# Substitutions in a nanobody against a biotin carboxyl carrier protein

Our target is the biotin carboxyl carrier protein subunit of a bacterial acetyl-CoA carboxylase.

Here is its sequence: MRHEIKAEMSGTVWKLLVKVGDSVTTGQEVIILESMKMEVPIESPCAGTVREILSEPEQFVDEGVTLIIVESTD

And here is the nanobody we start from: EVQLVESGGGLVQPGGSLRLSCAASGGTARNYVMGWFRQAPGKEREFVAAILMRGGYTAYADSVKGRFTISADNSKNTAYLQMNSLKPEDTAVYYCAKVRSGGGLDWGQGTLVTVSS

Every structure and every effect on binding that we discuss is predicted by computer, not measured in a laboratory.

## A50->S/Y57->F

Our first mutant, A50->S/Y57->F, is predicted to bind more tightly than the starting design. Both positions, numbered sequentially along the chain, lie in the binder's CDR2 loop. Serine keeps alanine's contact with target M36 and adds a hydrogen bond to its backbone. Phenylalanine, like tyrosine, lies against target M38, V40 and P41, a nonpolar patch with little apparent need for a hydroxyl.

Elsewhere, binder A97 and L105 now meet target M36 and binder A59 reaches target K37, while binder L52 leaves target V40. We cannot divide the credit between the substitutions, and both go into our working design.

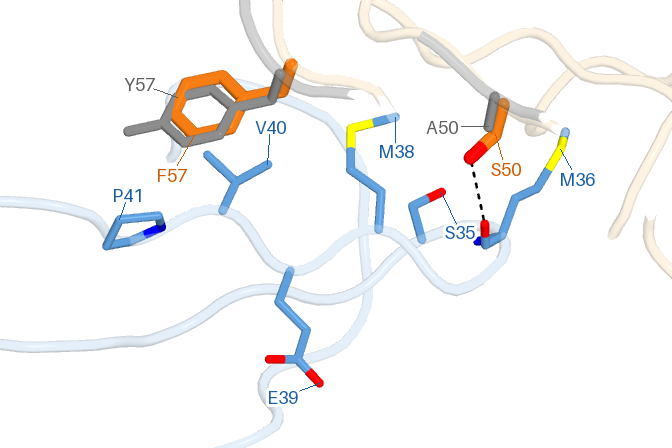
A50->S/Y57->F beside target S35, M36 and M38 through P41, with old side chains in gray, new ones in orange and target residues in blue. Throughout, dashed lines are the polar contacts of just the one model drawn; the description keeps to bonds found in a majority of the models.

## G102->S

Now the binder is altered by G102->S in CDR3, and its predicted grip loosens. The glycine backbone forms a hydrogen bond with target D62, whereas serine only grazes target F60. Binder S101 also loses its bond to that aspartate, and binder A97 and L105 leave target M36, although binder L52 regains target V40. Glycine may allow a loop shape that a side chain disfavors.

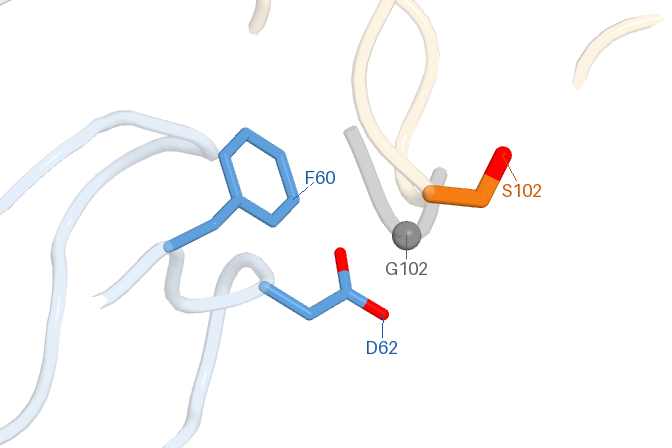
G102->S with target F60 and D62.

## L52->I/G102->V

The L52->I/G102->V mutant is expected to lose a great deal of affinity. In the working design, the CDR2 leucine rests on target M9 and M38, and the CDR3 glycine bonds to target D62. The mutant cannot be placed reliably on the target, so we have no new contacts to read and cannot assign blame from this pair alone.

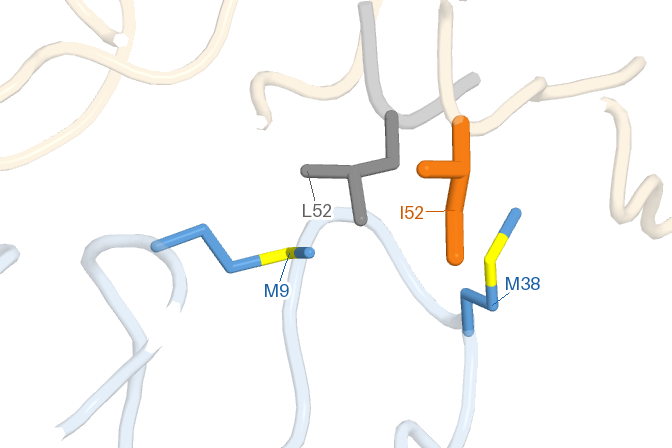
L52->I with target M9 and M38.

## L52->F/G102->S

With L52->F/G102->S, computed affinity sinks far below that of the working design. Phenylalanine still meets target M9 and M38, while serine again gives up the bond to target D62. Binder N31 also loses its bonds to target E8 and E63, and binder F37 leaves target M36. Since G102->S alone costs less, the bulky ring probably adds to the damage, perhaps by shifting how the binder sits.

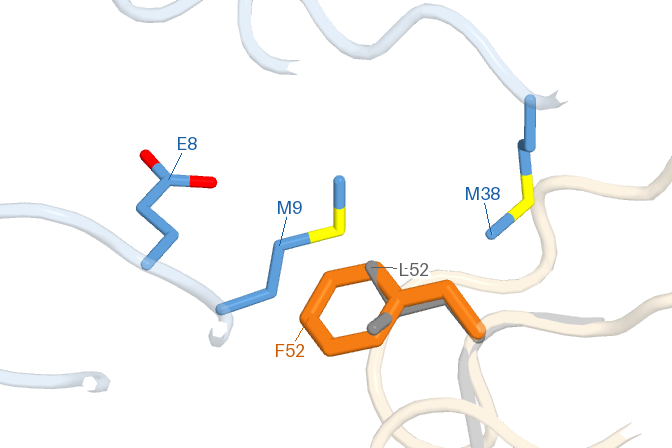
L52->F with target E8, M9 and M38.

## S50->V/G102->N

Next comes S50->V/G102->N, predicted to bind far less tightly than the working design. Both original residues make hydrogen bonds, the serine to the backbone of target M36 and the glycine to target D62. Disturbing CDR2 and CDR3 together may remove both anchors, but no trustworthy complex emerges for us to check.

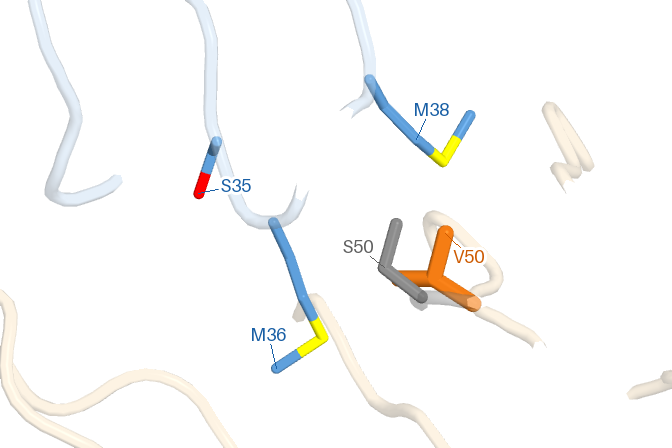
S50->V with target S35, M36 and M38.

## G35->A

The substitution G35->A, in the binder's CDR1, loosens the modelled grip. Glycine hardly reaches target M36, and alanine's methyl group now presses against it. Yet binder S50 and A97 lose their packing on that methionine, and binder S101 loses its bond to target D62. New contacts from binder V33 and L52, to target M9 and V40 respectively, do not compensate. The methyl may crowd an already well-filled pocket.

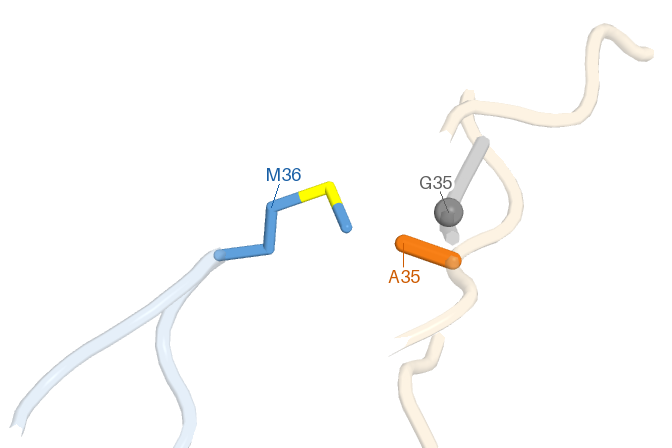
G35->A with target M36.

## G103->W

The G103->W mutant is expected to lose affinity. This CDR3 glycine only skims target F60, and tryptophan makes full contact, a reasonable pairing of aromatic rings. However, binder V99 comes away from target M36. We can infer that accommodating the large ring costs the loop more than the new contact returns.

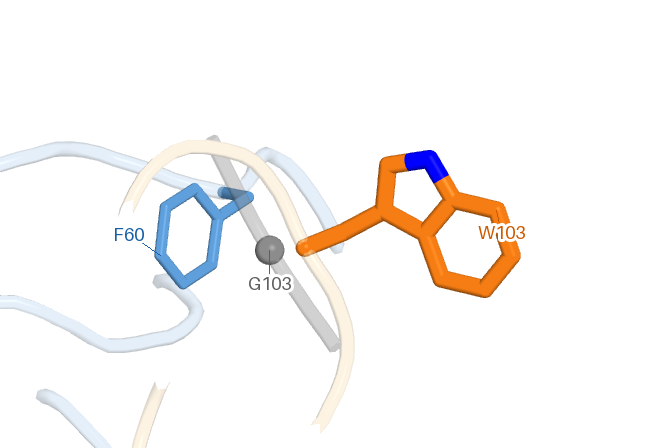
G103->W with target F60.

## A97->K

With A97->K, predicted affinity falls far below that of the working design. This small CDR3 residue sits against target M36, and with lysine there, the binder finds no dependable position on the target. A long, charged side chain probably has neither room nor a suitable partner beside a nonpolar methionine.

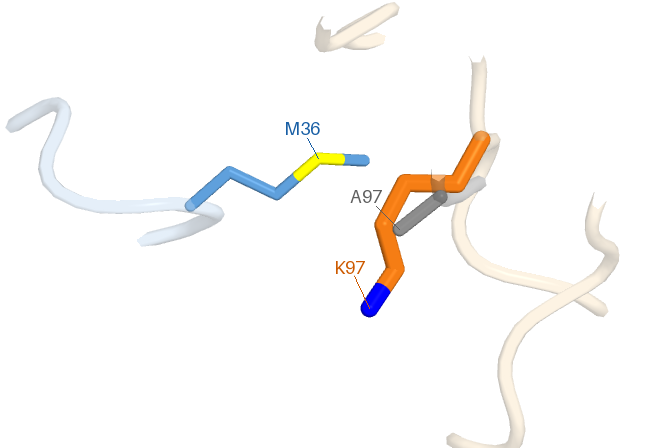
A97->K with target M36.

## G102->N

On its own, G102->N is predicted to bind far less tightly. Like serine, asparagine only brushes target F60, and the bonds from binder positions 101 and 102 to target D62 disappear. Binder A59 also leaves target K37. Asparagine can form hydrogen bonds, but the original bond here comes from the backbone, whose placement seems to depend on glycine.

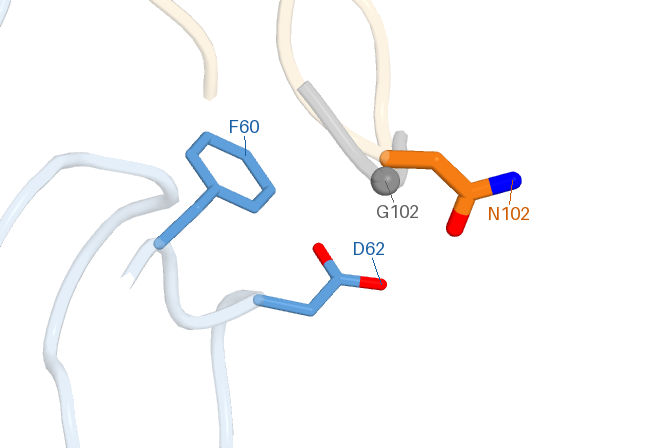
G102->N with target F60 and D62.

## S50->V

Here the binder is altered by S50->V alone, and its computed grip loosens sharply. Serine both touches target M36 and bonds to its backbone, while the mutant's placement is too uncertain to describe. Valine lacks the hydroxyl and adds branched bulk, and either could matter. So each half of S50->V/G102->N is enough for a large predicted loss.

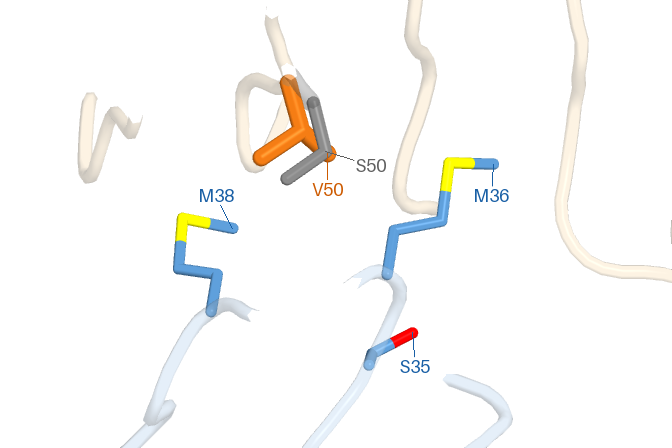
S50->V with target S35, M36 and M38.

## G35->P/I51->S

The G35->P/I51->S mutant is expected to lose much of its affinity. Binder G35 and I51 make only glancing contact with target M36 and M38, respectively, and the mutant yields no reliable complex. Proline restricts the backbone and serine removes hydrophobic bulk, so the nanobody's own structure may suffer, though we cannot separate the two effects.

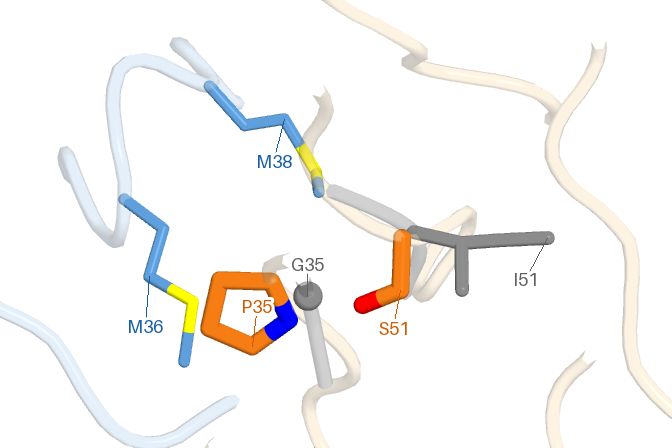
G35->P/I51->S with target M36 and M38, the mutant overlaid on the working design's pose.

## G103->L

With G103->L, modelled affinity drops below that of the working design. Leucine settles against target F60, which glycine scarcely reaches. Binder V99 trades that phenylalanine for target S10, and binder L52 gains target V40, but binder N31 loses its bond to target E8. As with tryptophan, a large side chain here seems to unsettle contacts elsewhere.

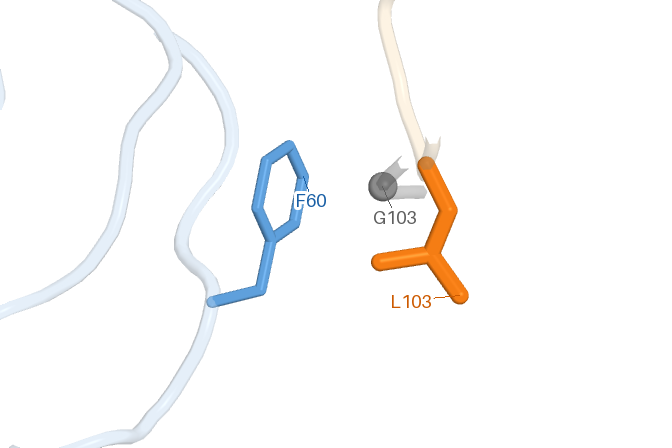
G103->L with target F60.

## L105->V

The CDR3 mutant L105->V is predicted to bind less tightly. Both leucine and valine contact target M36, and nothing changes elsewhere, so the contacts alone do not explain the loss. The shorter valine may simply cover the methionine less well.

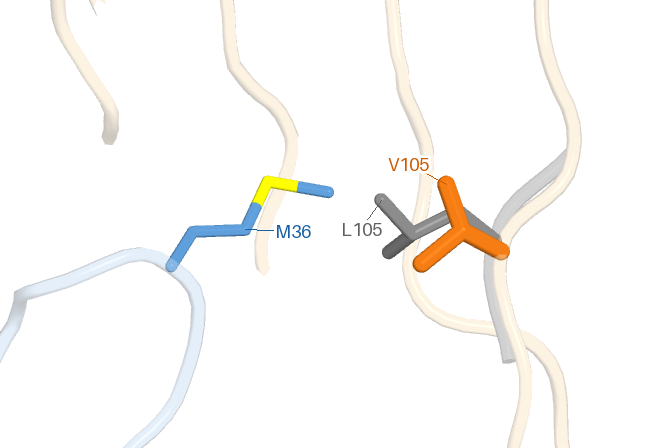
L105->V with target M36.

## N31->L

The substitution N31->L, in CDR1, greatly loosens the predicted grip. Asparagine bonds to the backbone of target E8 and, through its own backbone, to target E63. Leucine loses these bonds and merely leans on target E8, while binder A59 leaves target K37. Nonpolar contact appears to be a poor replacement for hydrogen bonding along these target loops.

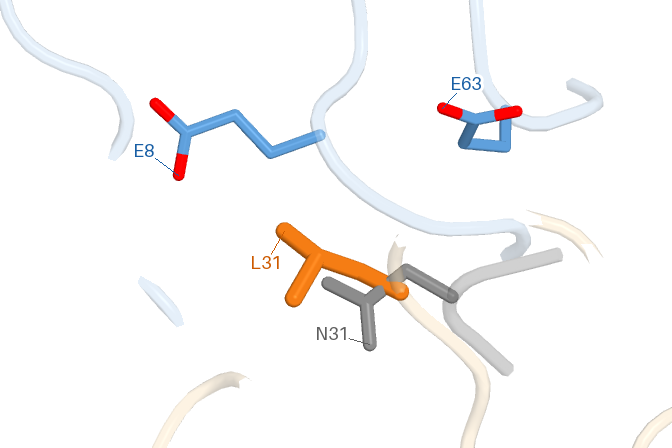
N31->L with target E8 and E63.

## L105->F

The L105->F mutant is expected to gain affinity. Phenylalanine keeps leucine's contact with target M36, and binder L52 regains target V40. Aromatic rings pair well with methionine's polarizable sulfur, and the trend from valine through leucine to phenylalanine suggests that a broader surface fills this space better. We carry F105 forward in the working design, alongside S50 and F57.

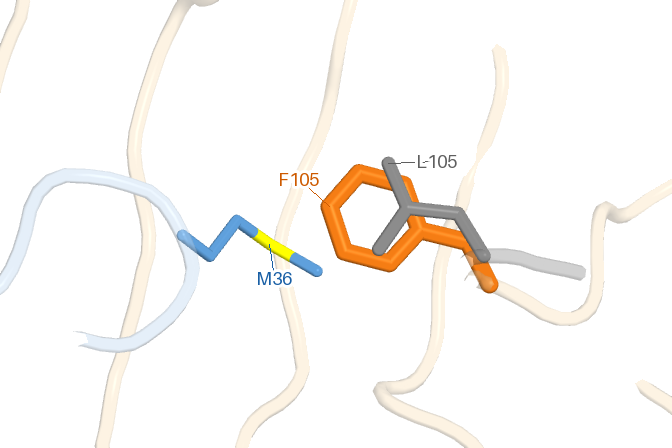
L105->F with target M36.

## S50->A/V99->D

With S50->A/V99->D, computed affinity sinks below that of the updated working design. Alanine still touches target M36 but loses serine's hydrogen bond. In CDR3, valine rests against target M36 and F60, whereas aspartate only grazes target S10, S35 and M36. Binder R30 and N31 also lose bonds to target E63 and E8, respectively. The missing hydroxyl, the charge beside a nonpolar patch, or both could be responsible.

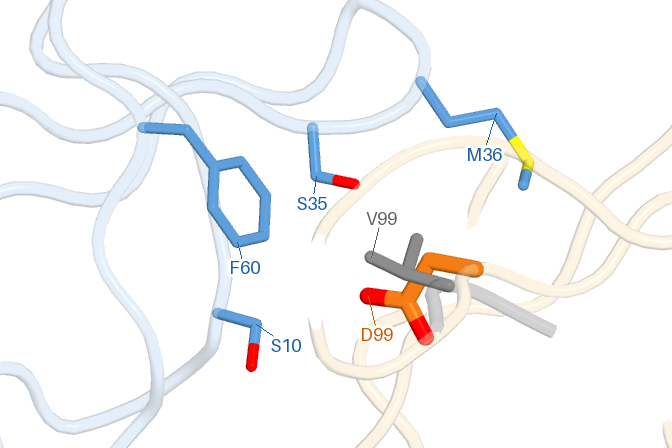
V99->D with target S10, S35, M36 and F60.

## L52->I

The single mutant L52->I is predicted to bind far less tightly. Leucine spans target M9, M38 and V40, while isoleucine keeps only M38. The two side chains have the same atoms, but isoleucine branches closer to the backbone, so shape appears to matter here beyond hydrophobicity.

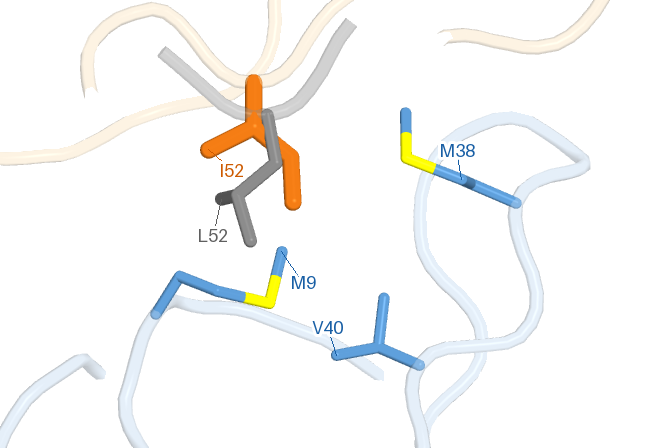
L52->I with target M9, M38 and V40.

## A29->G

The binder is altered by A29->G in CDR1, and its predicted grip tightens. Alanine and glycine both make only faint contact with target E63, so the contacts do not explain the gain. Possibly a more flexible backbone helps neighboring binder R30 and N31 settle. This substitution joins the working design.

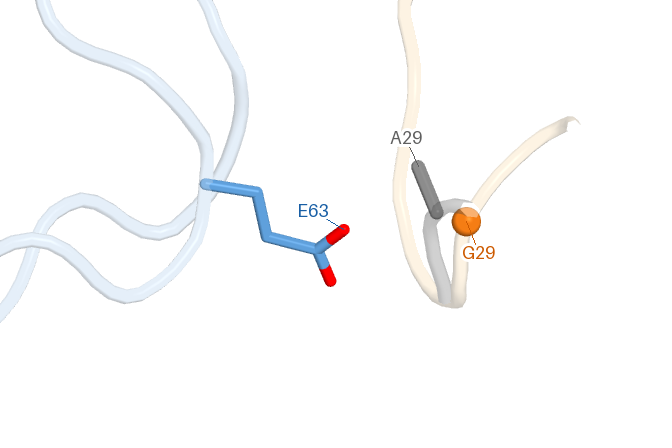
A29->G with target E63.

## A29->G/A50->S/Y57->F/L105->F

Our best design overall carries A29->G/A50->S/Y57->F/L105->F. It is predicted to bind far better than the starting nanobody, and its interface is modelled with confidence.

Here is its sequence: EVQLVESGGGLVQPGGSLRLSCAASGGTGRNYVMGWFRQAPGKEREFVASILMRGGFTAYADSVKGRFTISADNSKNTAYLQMNSLKPEDTAVYYCAKVRSGGGFDWGQGTLVTVSS

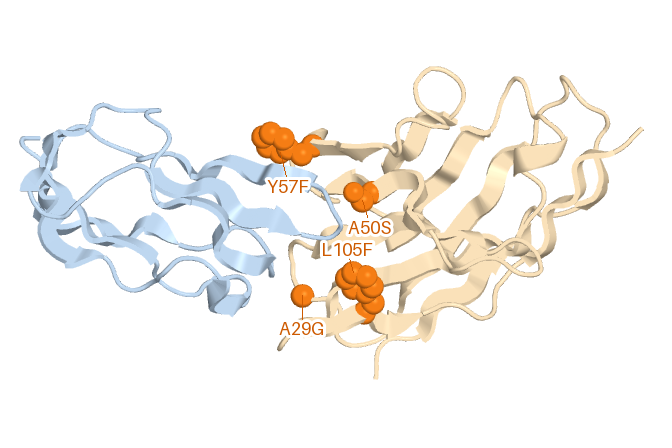
The whole final complex, with the target in pale blue, the binder in pale orange and side chains that differ from the start as orange spheres.

## What this target wants from a binder

The predictions favor a snug, mostly nonpolar pocket around target M36. Binder V33, F37, F47, V99 and F105 line it, and binder S50 adds a hydrogen bond to the methionine's backbone. An aromatic ring does best among the residues tried at binder position 105, while positions 35, 50 and 97 favor small residues: glycine, serine and alanine. Next to this pocket, binder L52 and F57 cover the hydrophobic surface of target M9, M38, V40 and P41, with leucine's shape preferred at 52.

On the target's acidic loops, the predictions favor hydrogen bonds, many involving backbone. Binder R30 and N31 hold target E63, with the asparagine also reaching the backbone of target E8, and binder S101 and G102 hold target D62. Glycine is the preferred residue among those tried at binder positions 29, 102 and 103.

In the binder, the predictions argue against valine at 50 or 105, isoleucine and probably phenylalanine at 52, leucine at 31, lysine at 97, and added side chains at 35, 102 or 103. A new contact, they suggest, is worth little if it displaces the packing and hydrogen bonds already there.